Scientist: This site on an ArsR-family transcriptional regulator from Herpetosiphon combines greasy helical surfaces, scattered charges and an exposed strand edge. How can a 94-residue minibinder cover the hydrophobic parts while satisfying the polar groups beside them?

The target sequence is: MDKHIKTIAQLNRLVHEPVRLQVMSYLATVDEADFLYLMNELELTQGNLGSHMSKLEAEGYISVTKEFVARRPRTSYRLTSDGKVAIKQYWRLMRSIASDVND

The starting binder is: GEEEEEEEEEEEEGGFVRFKDDEADDDLIEEMFEILVKIYKAVKIIAEIARRADDEEDRREARYFIEYFQEFEPVLRKLLKIIRRRRMRREARQ

In silico complex, binder last:
């Protein structure tokens, strides 16, 4: 089996998905964001984003914070420690695949 | 009447976000750009390997790789555009 193919098989399949990759990569650049912000910024539909957020939360890669600001509920999302590790490892593997193309 | 300090800017149009204090997104942006350039070249080379491969399993995995990265290029470009747009908006406000 080719070395590049073996490395591809190591990619985290939860992260290796277009919507989830966008969400985790974007959340890595902010402290937290709510659902509406992510929808608008990433140009995603509510149903598409919602299903992927549920999968990320179930795996423990994002966490939800619920609070009241000026007597109004606010729900925001952030990467967990596991989520930060997962997205960094994903990009390291992707770079390795690109760098090892001649091996 | 107390003076309030500007600690974080929250964008109210289109929802709520809190930006990091000292962490720059430049490291992620450069890593994504570097990967985009390298992966595009790698996809071309892996497609040639798949065309010549004798092993059916290797051909299948190579095609799987290509399908993945065809979906990834627009994702990477979109993210880079979004983050650059965010940086430009922050610079305009100073």
């Amino acid at each position: 089996m080719d070395k590049h193919i073996k490395t591809i098989a190591q990619l985290n399949r939860l992260v290796h998905e277009p919507v989830r990759l966008q969400v985790m990569s974007y959340l890595a650049t902010v402290d937290e964001a709510d659902f509406l912000y992510l929808m608008n910024e990433l140009e995603l539909t509510q149903g598409n984003l919602g299903s992927h957020m549920s999968k990320l939360e179930a795996e423990g890669y994002i966490s939800v914070t619920k609070e009241f600001v000026a007597r109004r509920p606010r729900t925001s999302y952030r990467l967990t420690s596991d989520g930060k590790v997962a997205i960094k490892q994903y990009w390291r593997l992707m770079r390795s695949i690109a760098s090892d193309v001649n091996d | 009447g107390e003076e309030e300090e500007e600690e974080e800017e929250e964008e109210e149009e289109g929802g709520f976000v809190r930006f990091k204090d000292d962490e720059a997104d430049d490291d992620l942006i450069e890593e994504m750009f570097e990967i985009l350039v390298k992966i595009y070249k790698a996809v071309k080379i892996i497609a040639e390997i798949a065309r010549r491969a004798d092993d059916e399993e290797d051909r299948r995995e190579a095609r799987y790789f290509i399908e993945y990265f065809q979906e990834f290029e627009p994702v990477l470009r979109k993210l880079l555009k979004i983050i650059r747009r965010r940086r430009m908006r922050r610079e305009a406000r100073q």

Colleague: All the structures and binding effects here are computed predictions, not measurements. The binder pairs a strand with the target's edge at Asp31, Glu32 and Asp34, and lays two helices across a surface that includes the target's Leu21, Trp91 and Met94.

Scientist: Does Tyr64→Phe, in the binder's second helix, make it bind more tightly or more loosely?

Colleague: Neither; predicted binding is about the same. Tyrosine grazes the target's Arg13, while phenylalanine, lacking the hydroxyl, rests against its Ile5. The starting binder remains the best design so far.

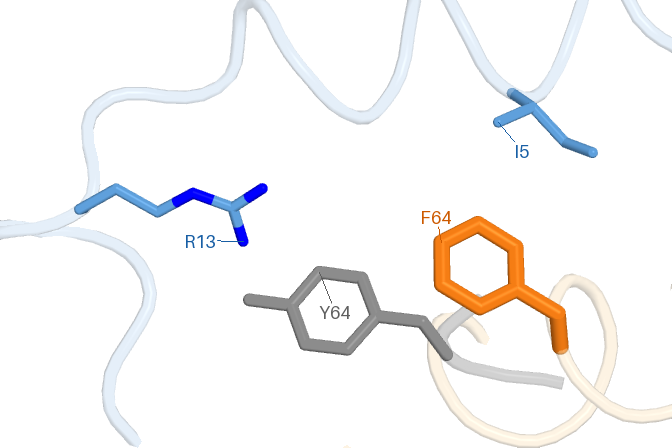
Tyr64→Phe near Ile5 and Arg13, with the old side chain gray, the new one orange and target residues blue. Only one of the repeated predictions is pictured each time, with dashes for its possible hydrogen bonds; the text counts only contacts that most of the models share.

Scientist: Is Leu28→Val, in the first helix, a stronger binder?

Colleague: No, it is expected to bind about as well, so leucine stays. Leucine leans on the target's Thr29, and the shorter valine only brushes Ser25 and Ala28. That contact seems to matter little in this design.

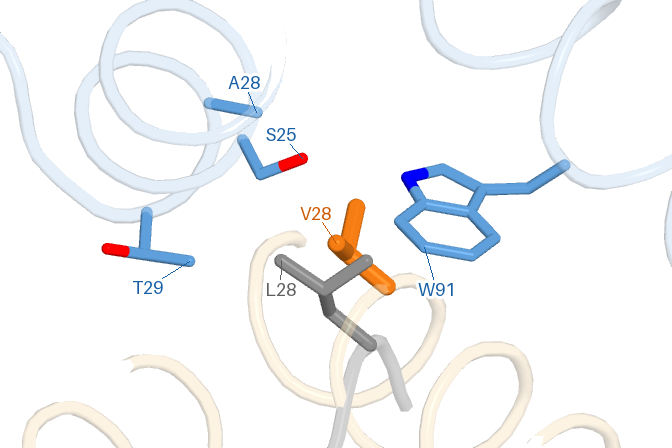
Leu28→Val with the target's Ser25, Ala28, Thr29 and Trp91.

Scientist: Is Leu79→Lys, in the second helix, predicted to be better?

Colleague: No, predicted worse, and it is dropped. Leucine sits against the target's Gln22 and Ser25. Lysine instead reaches Glu41 and Leu42, hydrogen-bonding to the Glu41 backbone. The binder shifts, and its Lys78 loses a hydrogen bond to the target's Gln22. The new charge may be poorly accommodated where leucine fits.

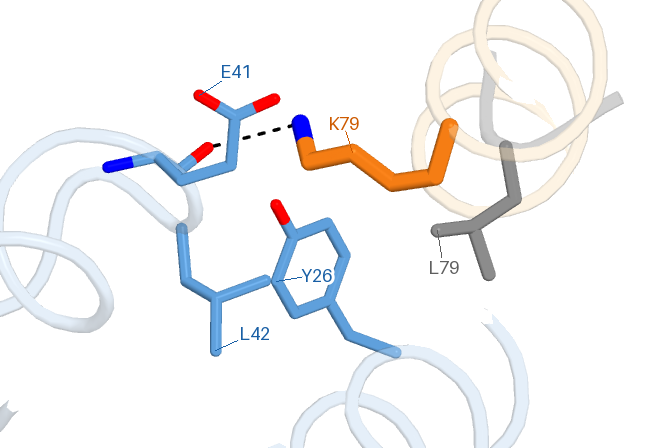
Leu79→Lys near the target's Tyr26, Glu41 and Leu42, with the old binder laid onto the new pose.

Scientist: Does Phe72→Ile, in the same helix, tighten or loosen binding?

Colleague: It tightens predicted binding, making this the best design so far. Phenylalanine contacts the target's His16, Leu21, Tyr90 and Met94, whereas isoleucine just grazes Met94. Meanwhile the binder's Leu28 reaches the target's Trp91, and its Tyr64 hydrogen-bonds to His16. Perhaps removing the ring lets the helices settle better.

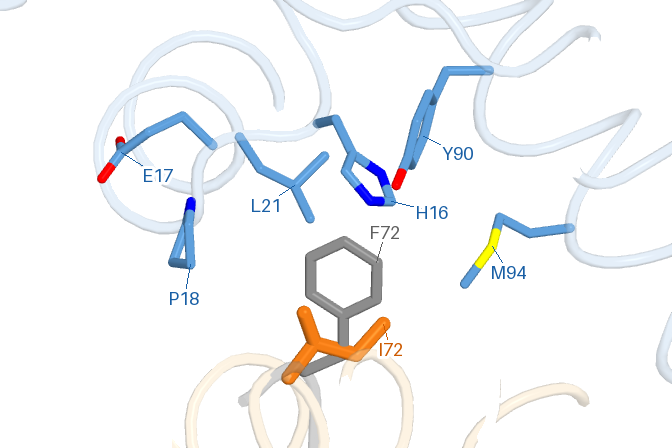
Phe72→Ile among the target's His16, Pro18, Leu21, Tyr90 and Met94.

Scientist: With Ile72 carried forward, is Gly14→Leu/Ala42→Tyr/Val75→Ser stronger?

Colleague: No, it is modelled as weaker and set aside. Leu14, in the loop before the strand, skims the target's Leu36, Tyr37 and Asn40 without glycine's backbone hydrogen bonds to the latter two. Tyr42, in the first helix, makes fuller contact with Val101 than alanine does. Ser75, in the second, still meets Gln22 but offers less nonpolar surface. No single edit can be blamed.

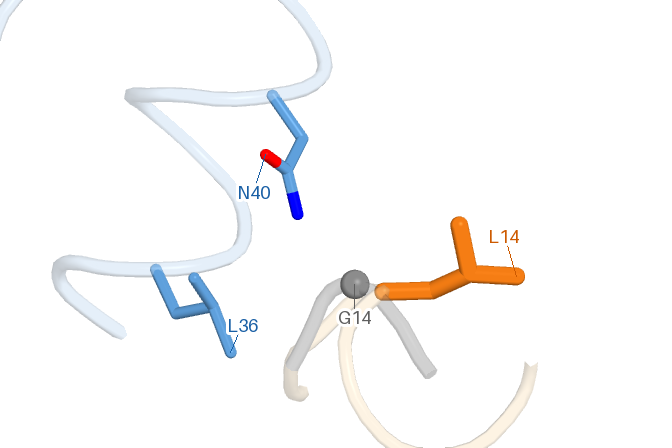
Gly14→Leu beside the target's Leu36 and Asn40.

Scientist: Is Glu61→Arg, in the second helix, predicted to do better?

Colleague: No, predicted comparable, so it is not kept. Either side chain lies against the target's Ile5, presumably through its aliphatic stem, which could explain why reversing the charge matters little.

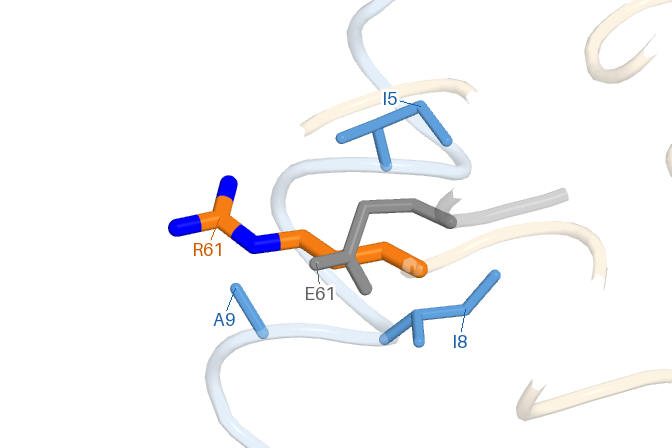
Glu61→Arg with the target's Ile5, Ile8 and Ala9.

Scientist: Does the loop edit Glu11→Tyr bind more tightly or more loosely?

Colleague: Neither, by prediction, and glutamate stays. Its salt bridge to the target's Arg74 disappears, and tyrosine finds no lasting partner. A charge pair on a flexible loop may be worth little when water competes for it.

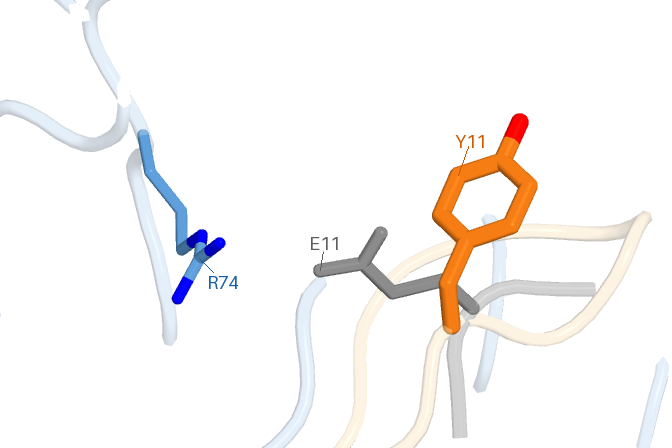
Glu11→Tyr near the target's Arg74.

Scientist: Is Phe16→Thr/Asp25→Leu/Glu31→Met a stronger binder?

Colleague: Yes, predicted stronger, and it becomes the best design so far. On the strand, Phe16 lies over the target's Glu32, Asp34, Arg74 and Ser76. Threonine keeps the backbone pairing with Asp34 and adds side-chain hydrogen bonds to Asp34 and Arg74, a plausible match for so polar a patch. In the first helix, Leu25 touches the target's Thr29 as aspartate does, while Met31 exchanges glutamate's contact with Arg95 for one with Trp91. The credit belongs to the edits as a group.

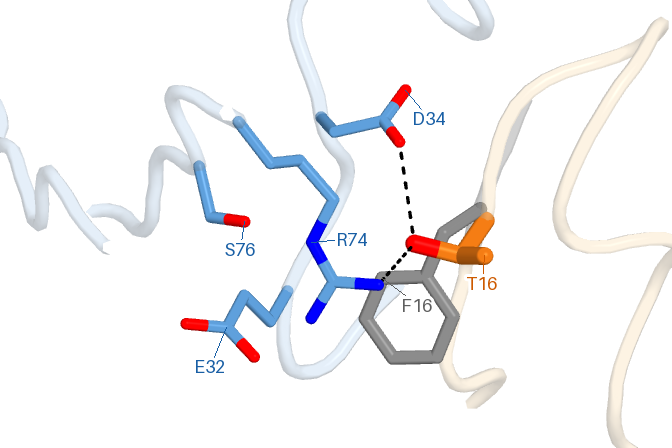
Phe16→Thr with the target's Glu32, Asp34, Arg74 and Ser76.

Scientist: On that background, is Tyr68→Phe, in the second helix, predicted to be better?

Colleague: No, predicted comparable, and it is not adopted. Tyrosine contacts the target's Ile8, Leu11 and Arg13. Phenylalanine keeps Ile8 and Leu11 and reaches His16, Met94 and Ile97, but the binder's neighboring Phe69 loses Met94. The packing seems merely redistributed.

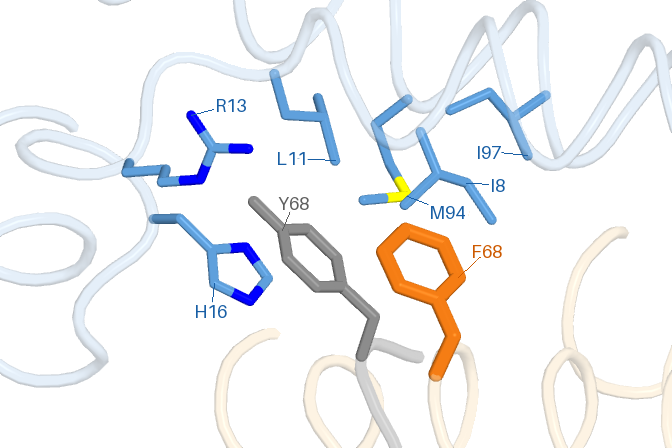
Tyr68→Phe among the target's Ile8, Leu11, Arg13, His16, Met94 and Ile97.

Scientist: Does Gly14→Ile tighten or loosen binding?

Colleague: Neither; modelled binding holds about level, and glycine stays. In this background both residues only skim the target's Leu36, Tyr37 and Asn40, so the added bulk appears to have nothing to fill.

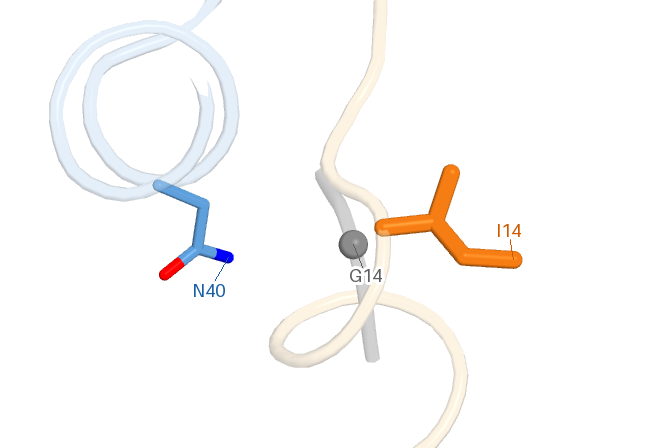
Gly14→Ile beside the target's Asn40.

Scientist: Is Glu13→Asp/Ala62→Leu/Glu71→Arg stronger?

Colleague: No, it is expected to be weaker and is discarded. Either acid at loop position 13 just brushes the target's Leu36. In the second helix, position 62 trades a glancing touch on Met1 for one on Ile5. Glu71 hydrogen-bonds to the target's His16, while arginine has no stable partner. That loss is a reasonable suspect, though it is not isolated.

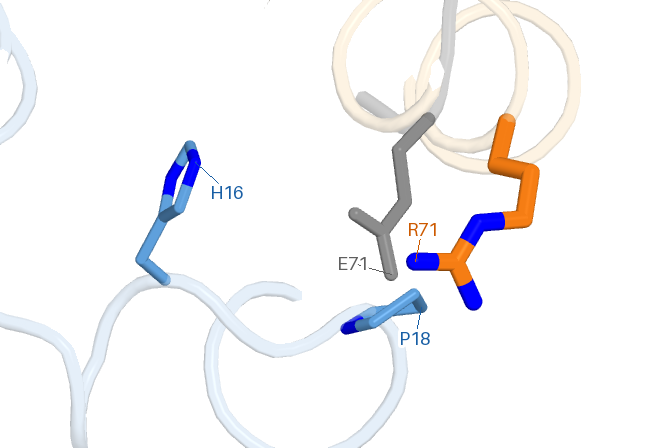
Glu71→Arg near the target's His16 and Pro18.

Scientist: Is Tyr68→Ser predicted to be the better binder?

Colleague: Yes, predicted far better, and it is now the best design so far. Serine gives up the ring's contacts with the target's Ile8, Leu11 and Arg13 and hydrogen-bonds to His16. The binder's Leu28 gains contacts with the target's Ser25 and Trp91, and its Ile35 with Met94. Since phenylalanine makes little difference here, I infer that smaller size, a well-placed hydroxyl or both allow a better fit.

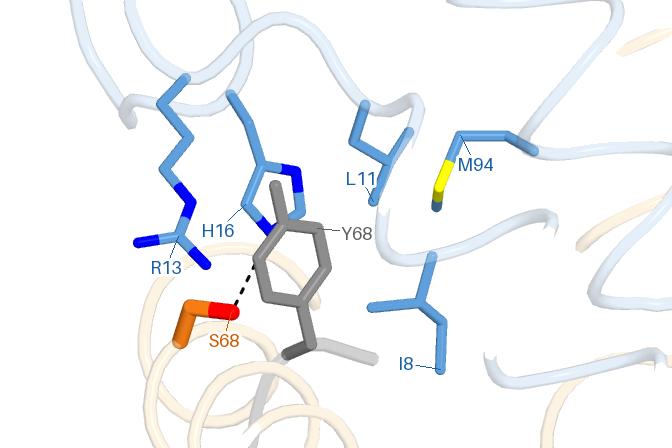
Tyr68→Ser with the target's Ile8, Leu11, Arg13, His16 and Met94.

Scientist: With Ser68 in place, does Glu8→Pro bind more tightly or more loosely?

Colleague: Neither; it is predicted to bind about as well and is left out. Proline restricts the backbone, but neither residue at this loop position holds any consistent contact with the target.

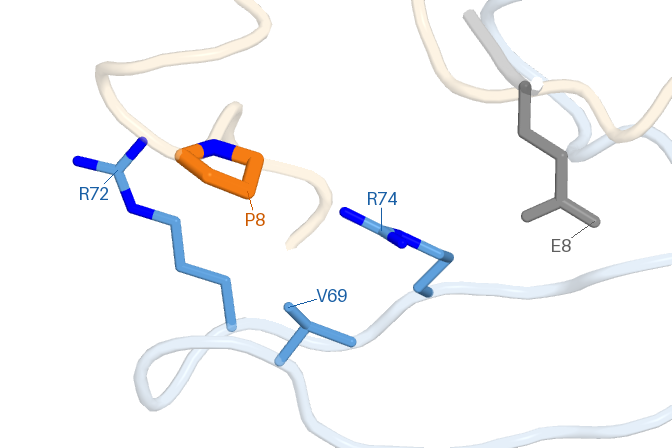
Glu8→Pro near the target's Val69, Arg72 and Arg74, with the old binder laid onto the new pose.

Scientist: Is Leu28→Val a stronger binder in this background?

Colleague: No, here it is predicted weaker, so leucine stays. Leucine now nestles against the target's Ser25 and Trp91, while valine only grazes Thr29. The same edit is neutral in the starting binder, suggesting that leucine's length matters once it can reach this patch.

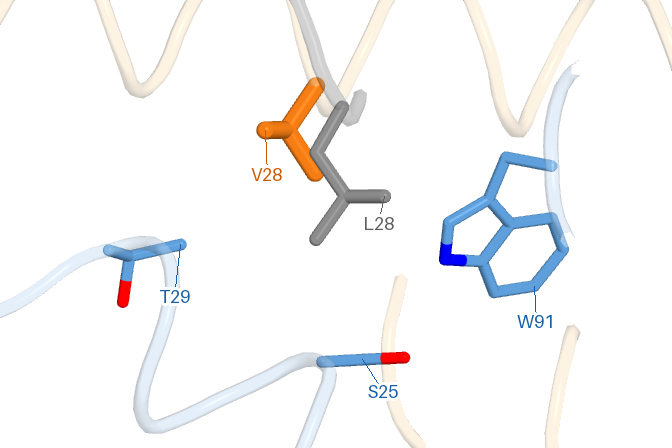
Leu28→Val with the target's Ser25, Thr29 and Trp91.

Scientist: Is Gly15→Arg/Lys38→Leu/Arg86→Leu predicted to do better?

Colleague: No, predicted far worse, and none of it is kept. Position 15, just before the strand, touches the target only lightly, but arginine there approaches the like-charged Arg74. Leu38, in the first helix, retains lysine's contact with Ala98. In the second helix, Arg86 hydrogen-bonds to the target's Tyr26 and Thr29, whereas leucine merely rests on Tyr26. The binder's Thr16 and Arg18 also lose backbone pairing with the target's Asp34 and Glu32. Either set of lost hydrogen bonds could matter, and the edits' effects cannot be separated.

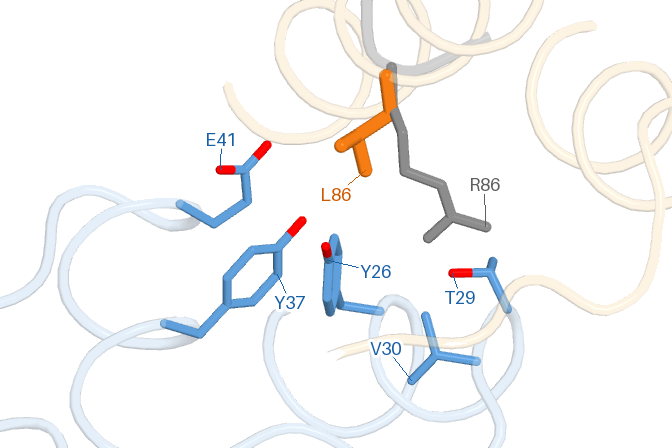
Arg86→Leu near the target's Tyr26, Thr29, Val30, Tyr37 and Glu41.

Scientist: Does Glu13→Val tighten or loosen binding?

Colleague: Neither, according to the prediction, so glutamate stays. It skims the target's Leu36 and Asn40, and valine only Asn40, consistent with a peripheral loop position.

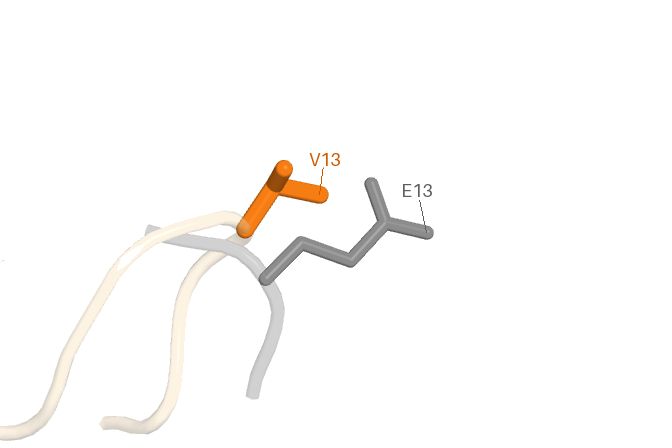
Glu13→Val, with no target residue close enough to be drawn.

Scientist: Which design comes out best overall?

Colleague: The one carrying Phe16→Thr/Asp25→Leu/Glu31→Met/Tyr68→Ser/Phe72→Ile. It is predicted to bind far better than the start, with a confidently modelled interface.

Its sequence is: GEEEEEEEEEEEEGGTVRFKDDEALDDLIEMMFEILVKIYKAVKIIAEIARRADDEEDRREARYFIESFQEIEPVLRKLLKIIRRRRMRREARQ

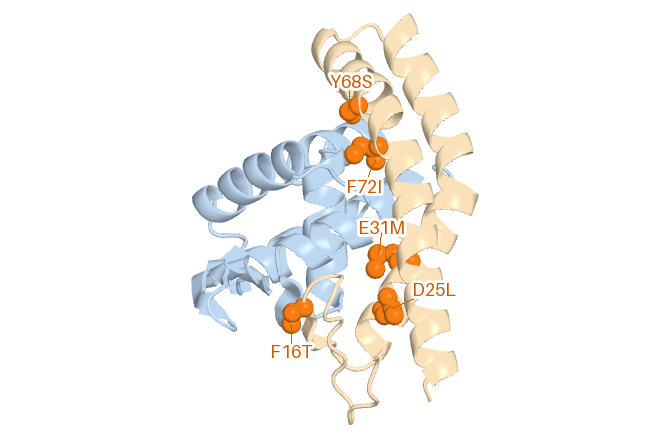
The final complex, with the target pale blue, the binder pale orange and side chains that differ from the start as orange spheres.

Scientist: What does this target want from a binder?

Colleague: The predictions favor a strand whose backbone, at binder positions 16 and 18, pairs with the target's Asp31, Glu32 and Asp34. Threonine suits position 16, though it is tested only alongside other edits. Around the target's Trp91 they favor nonpolar side chains with enough reach: the binder's Leu28, Met31, Met32, Ile35 and Leu76.

Near the target's His16 they favor less bulk, with a small hydrogen-bonding serine at binder position 68 and isoleucine at 72, which finally nestles against His16, Glu17, Pro18 and Leu21. Farther along, the binder's Lys78 hydrogen-bonds to the target's Gln22, and its Arg86 to Tyr26 and Thr29.

The predictions argue against aromatic rings at binder positions 68 and 72, lysine at 79 and a shortened side chain at 28 once it reaches Trp91. Single edits in the loop before the strand offer little, and combinations that sacrifice hydrogen bonds along the strand or at Glu71 or Arg86 are best avoided.